The target is a metallo-beta-lactamase domain-containing protein from Alphaproteobacteria.

Target sequence: MHTTNYFDTLILPSPDCPVEVAGAPKKPGTVAAMQYERLLADPYRFTSDDLQFEIFADRKEMEAEDRGPARMEYFSKGQPCLRSSPLVKTLGWALHHDGEGRVALVDPVSPAFAELMARDDITKRPGLRSKRA

Starting nanobody, numbered sequentially along the chain: QVQLQESGGGLVQPGGSLTLSCAASGYTFSEWAMGWFRQAPGKENEGVAAISDDGGSTTYADSVKGRFTISRDNAKDTVYLRMNSLKPEDTAIYYCASGWRVTLERKYYVYWGQGTQVTVSS

All structures and outcomes here are model predictions, and none has been tested experimentally.

## Step 1: G56D/W100Y

Problem: Is the G56D/W100Y variant predicted to improve on the starting nanobody?

Solution: Yes, it is a predicted improvement. In the binder's CDR3, W100 lies against a largely hydrophobic patch formed by target L12, P13, F113 and M117. The smaller Y100 keeps an aromatic ring against L12, P13 and F113 but loses M117. In CDR2, G56 grazes target A133, whereas D56 makes no lasting contact. These contacts do not explain the gain, and neither substitution can be credited alone. Both are carried forward in the running best.

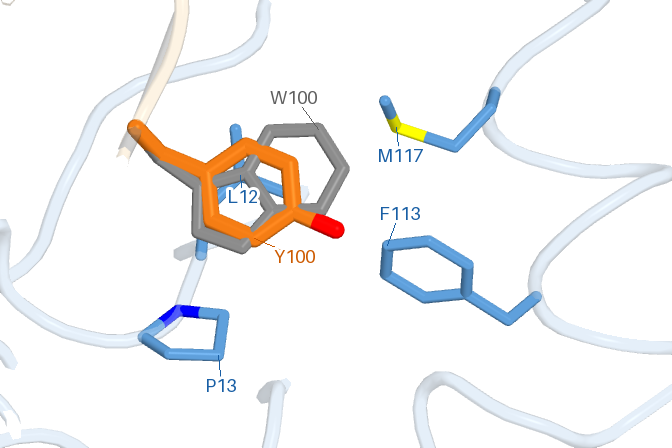
W100Y beside target L12, P13, F113 and M117, with the old side chain gray, the new one orange and target residues blue. Throughout, dashed lines are the polar contacts of just the one model drawn; the description keeps to bonds found in a majority of the models.

## Step 2: Y100V

Problem: If Y100V were the only difference from the running best, would predicted binding remain the same?

Solution: No, it would decrease sharply. Binder Y100 rests on target L12, P13 and F113, but with valine the model cannot place the nanobody reliably. Valine is hydrophobic too, so the likely shortfall is size and shape: a short, branched side chain cannot cover the patch as a ring does. Y100 stays.

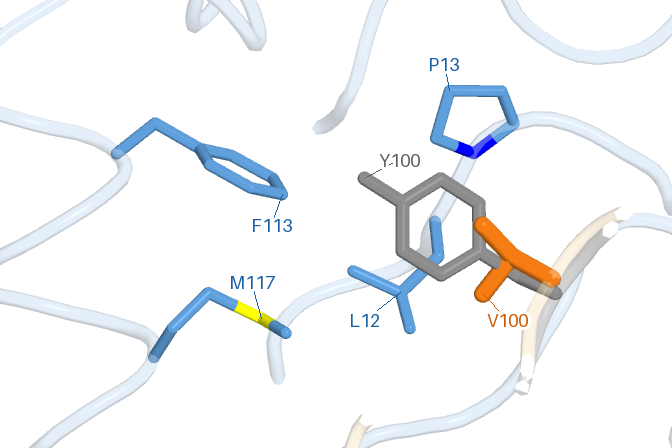
Y100V with target L12, P13, F113 and M117.

## Step 3: Y111Q

Problem: What is the expected binding outcome of Y111Q?

Solution: Probably diminished binding. Y111, in the binder's CDR3, only brushes target K124, and glutamine has no persistent contact there. So light a touch explains little, although the ring may shelter the lysine's hydrocarbon stem or support the loop in a way that flexible glutamine cannot. Y111 is retained.

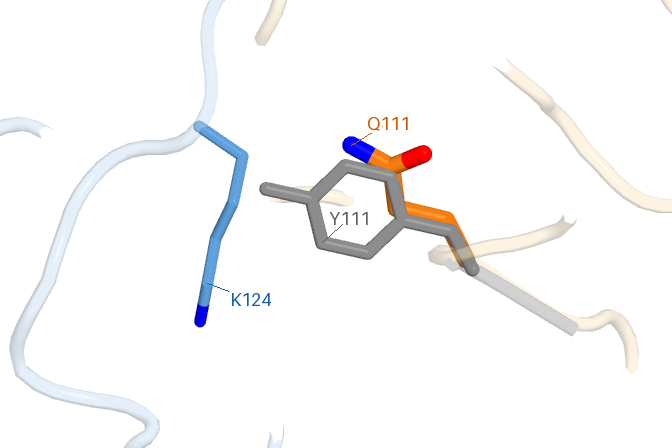
Y111Q near target K124.

## Step 4: V102A

Problem: Is the V102A variant predicted to be an improvement on the running best?

Solution: Yes, the prediction improves. Neither valine nor alanine at this CDR3 position keeps in contact with the target. Nearby, however, binder Y100 now reaches target M117. The effect is presumably indirect, with a smaller side chain letting the loop settle more fully onto the hydrophobic patch. V102A joins the running best.

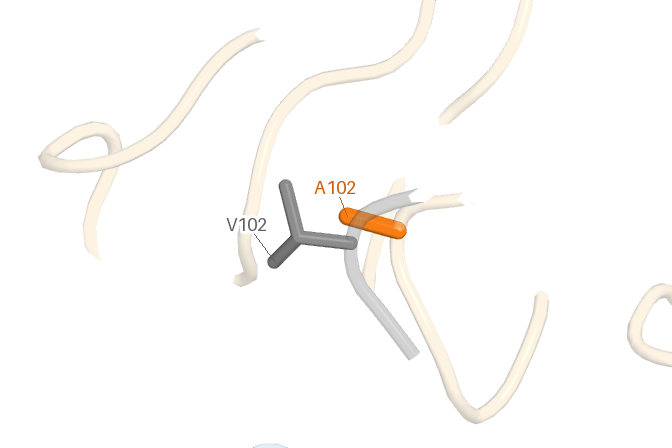
V102A, with no target residue close enough to be drawn.

## Step 5: Y108R/V110L

Problem: If Y108R/V110L were the only change to the running best, would predicted binding hold steady?

Solution: No, it would fall a long way. In CDR3, binder Y108 hydrogen-bonds to target E20, and R108 turns this into a salt bridge. Binder L110 lies against target M117 and K124, as valine does. Meanwhile binder R101 gains a salt bridge to E20 but loses its hydrogen bond to the backbone of target V19.

The bulkier leucine may shift the loop, or the new charge pairs may draw R101 out of place. This step cannot separate the two ideas, and neither substitution is kept.

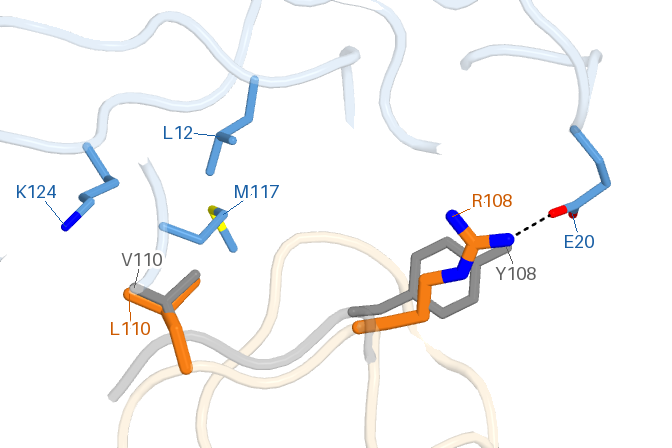
Y108R/V110L with target L12, E20, M117 and K124.

## Step 6: Y108K

Problem: What binding outcome is expected for Y108K?

Solution: Probably unchanged binding. Binder K108 replaces tyrosine's hydrogen bond to target E20 with a salt bridge, and binder R101 also pairs with E20. Charged groups must shed water to pair up, which may cancel what they gain here. The running best keeps Y108.

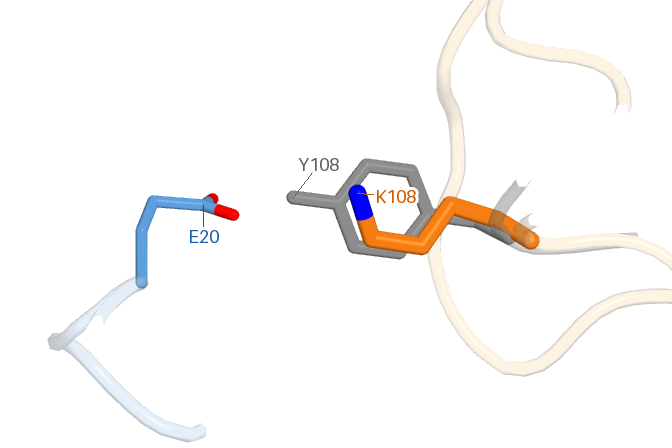
Y108K beside target E20.

## Step 7: D53S

Problem: Do the predictions put the D53S variant ahead of the running best?

Solution: No, they put it far behind. D53, in the binder's CDR2, sits against target P15 and R129 and forms a salt bridge with the arginine. Serine is shorter and neutral, and manages only a glancing contact with R129. Losing charge pairing and packing together probably accounts for the large drop. D53 stays.

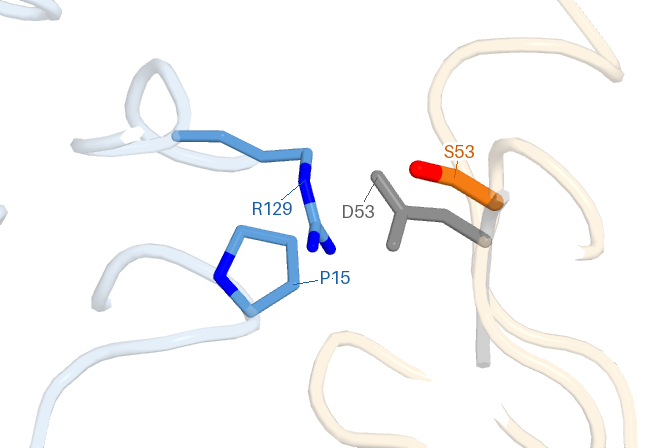
D53S with target P15 and R129.

## Step 8: D53L

Problem: With D53L as the only difference from the running best, would predicted binding stay the same?

Solution: No, it would decrease. Binder L53 preserves the packing against target P15 and R129 but cannot form aspartate's salt bridge, and binder Y100 slips off target M117. The loss is milder than with serine, which suggests that filling this space helps and that the negative charge adds something more. Aspartate is again retained.

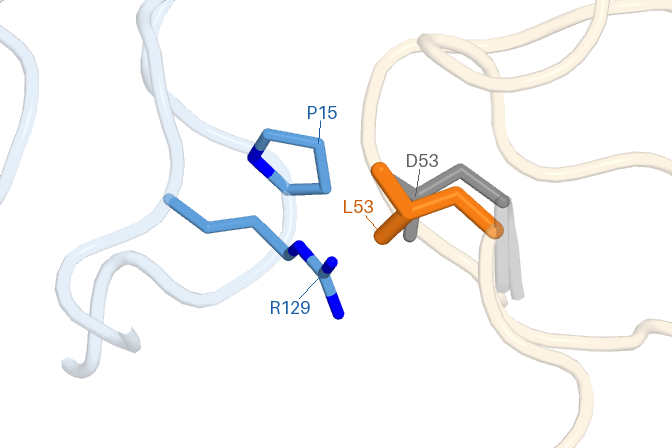
D53L with target P15 and R129.

## Step 9: W32H/D53Q

Problem: What is the expected binding outcome of W32H/D53Q?

Solution: Probably much weaker binding. In the running best, W32 of CDR1 spreads across target L12, K124 and P126, while binder D53 pairs with target R129. The variant yields no trustworthy bound arrangement, so its contacts cannot be read. Histidine offers less nonpolar surface than tryptophan and glutamine lacks aspartate's charge, so either or both could be responsible. Neither is carried forward.

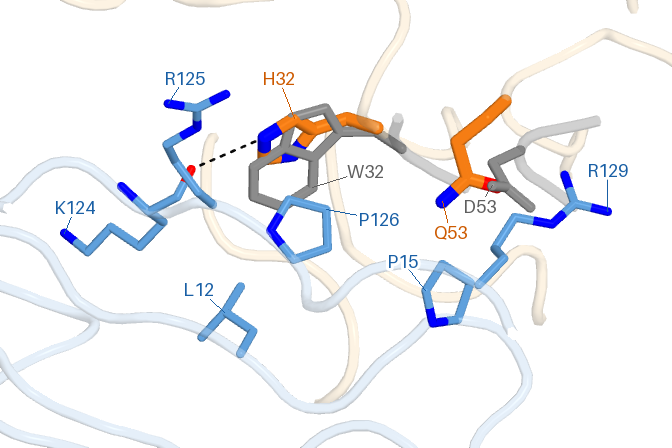
W32H/D53Q with target L12, P15, K124, R125, P126 and R129.

## Step 10: D53E/E105S

Problem: Is D53E/E105S predicted to improve on the running best?

Solution: No, it is predicted to be a large setback. Binder E53 keeps the salt bridge to target R129 and the contact with P15, but no longer packs against the arginine. Its neighbor, binder D54, loses its own salt bridge to R129. In CDR3, E105S removes a negative charge close to target E20, and the serine finds no stable partner.

Relieving that repulsion looks helpful on paper, so the longer glutamate may be upsetting the arrangement around R129. Neither substitution is tested alone, however, and both are dropped.

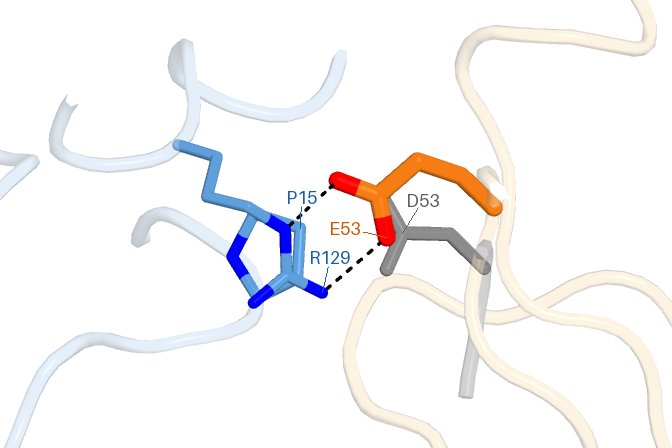
D53E with target P15 and R129.

## Step 11: R101V

Problem: If the running best changed only by R101V, would predicted binding remain the same?

Solution: No, it would drop steeply. R101, in the binder's CDR3, hydrogen-bonds to the backbone of target C17 and V19. Valine has neither the reach nor the side-chain donors to do so, and it loses touch with the target. Binder Y108 also loses its hydrogen bond to target E20, and binder E105 moves away from that residue. Arginine appears to fasten this part of CDR3 to the target loop, and it stays.

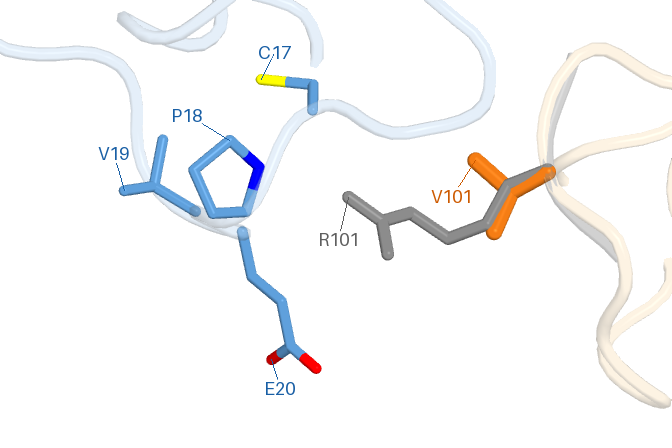
R101V beside target C17, P18, V19 and E20.

## Step 12: E31L/Y100F

Problem: What is expected to happen to binding with E31L/Y100F?

Solution: It probably diminishes greatly. E31, in the binder's CDR1, forms salt bridges with target R83 and R125 and rests against P126. Leucine only skims target P15, R83 and P126. Binder F100, by contrast, retains tyrosine's contacts with target L12, P13, F113 and M117. The lost charge pairing is the likelier cause, although a role for tyrosine's hydroxyl cannot be excluded. The running best is unchanged.

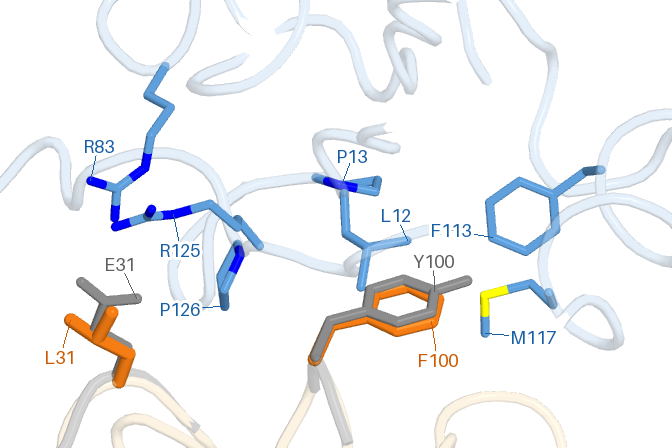
E31L/Y100F with target L12, P13, R83, F113, M117, R125 and P126.

## Step 13: D54N

Problem: Is the D54N variant predicted to outdo the running best?

Solution: No, the two are predicted to be roughly equal. In CDR2, binder D54 gives up its salt bridge to target R129, and the neutral asparagine lies against target A133 instead. Binder D56 now pairs with R129, which plausibly makes up for the loss. The acid that accompanies D53 thus seems able to come from either position. D54 is kept.

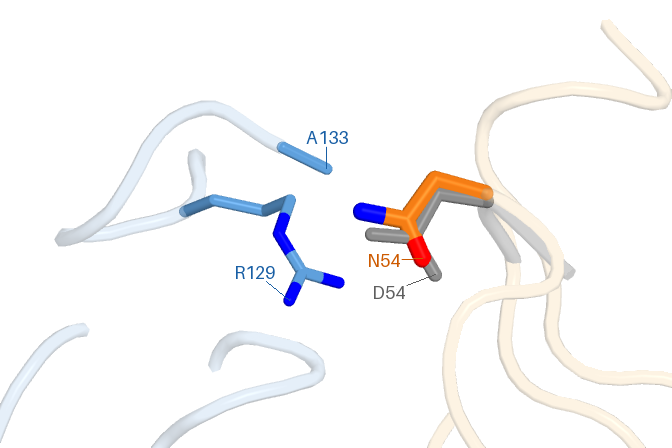
D54N with target R129 and A133.

## Step 14: W32F/Y108R

Problem: If W32F/Y108R alone distinguished a variant from the running best, would predicted binding be the same?

Solution: No, it would decrease. Binder F32 keeps tryptophan's contact with target P126 but loses L12 and K124. Binder R108 exchanges a hydrogen bond to target E20 for a salt bridge, binder R101 pairs with E20 too, and binder E105 is no longer near it.

Similar charge pairing makes little difference with Y108K, so the smaller ring at position 32 is the more likely cause. Arginine is not lysine, though, and Y108R is never tested alone. Neither substitution is adopted.

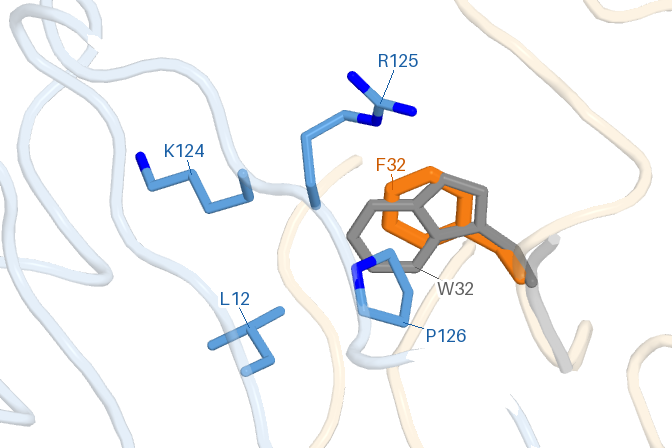
W32F with target L12, K124, R125 and P126.

## Step 15: V110A

Problem: What is the expected binding outcome of V110A?

Solution: Probably improved binding. In CDR3, binder A110 still touches target M117 and K124 despite being smaller than valine. Next to it, binder Y111 now packs against K124 and hydrogen-bonds to its backbone. Binder E105 also leaves the like charge of target E20. In exchange, binder Y108 loses its hydrogen bond to E20, and binder D53 stops packing against target R129 while keeping the salt bridge.

Less bulk probably lets this end of CDR3 approach the target strand more closely, which would also fit the poor prediction for the variant containing V110L. V110A enters the running best.

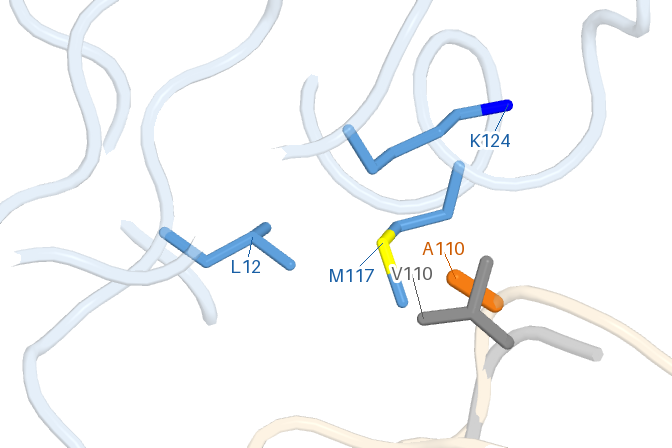
V110A with target L12, M117 and K124.

## Step 16: D56I

Problem: Is the D56I variant predicted to be an improvement on the running best?

Solution: No, it comes out about level in the prediction. Binder D56 has no lasting target contact, and isoleucine merely grazes target A133, against which binder D54 now also rests. An acid and a hydrophobic residue faring alike suggests that this CDR2 position is peripheral while D54 is present. D56 remains.

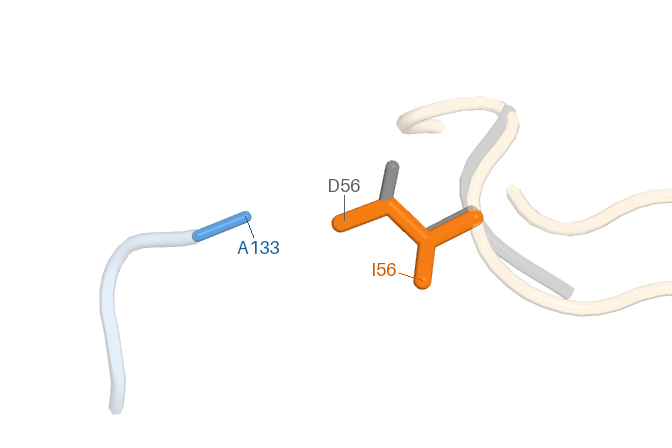
D56I near target A133.

## What the predictions favor

The best design overall carries G56D/W100Y/V102A/V110A. It is predicted to bind far better than the starting nanobody, with a confidently modelled interface.

Final sequence: QVQLQESGGGLVQPGGSLTLSCAASGYTFSEWAMGWFRQAPGKENEGVAAISDDGDSTTYADSVKGRFTISRDNAKDTVYLRMNSLKPEDTAIYYCASGYRATLERKYYAYWGQGTQVTVSS

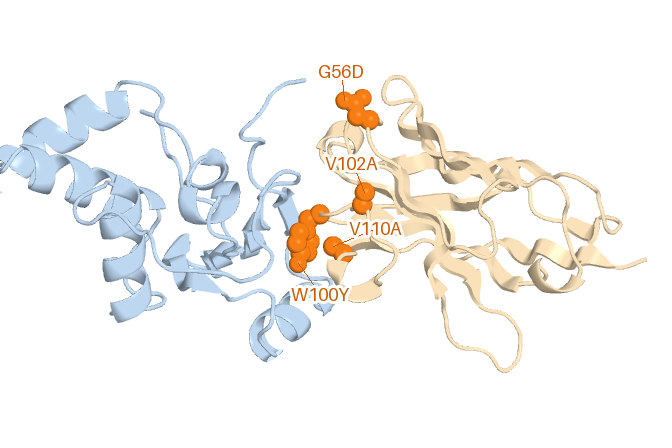
The whole final complex, with the target pale blue, the binder pale orange and side chains that differ from the start shown as orange spheres.

The predictions favor acidic binder residues facing the target's arginines: E31 for R83 and R125, and D53 for R129, supported by D54 or, in its absence, D56. They favor aromatic rings on the nonpolar surfaces, with binder Y100 on target L12, P13, F113 and M117, and the broad W32 across target L12, K124 and P126, although the evidence for E31 and W32 comes from paired substitutions. Backbone hydrogen bonds complete the interface, from binder R101 to target C17 and V19 and from binder Y111 to target K124. Alanine is preferred to valine at binder positions 102 and 110, apparently because it lets neighboring rings settle.

The predictions argue against valine at binder position 100 or 101, a neutral residue at 53 and glutamine at 111. Less certainly, they disfavor removing the charge at 31, shrinking the ring at 32, lengthening the acid at 53 or adding bulk at 110. Extra salt bridges to target E20 bring no predicted benefit in any variant tried.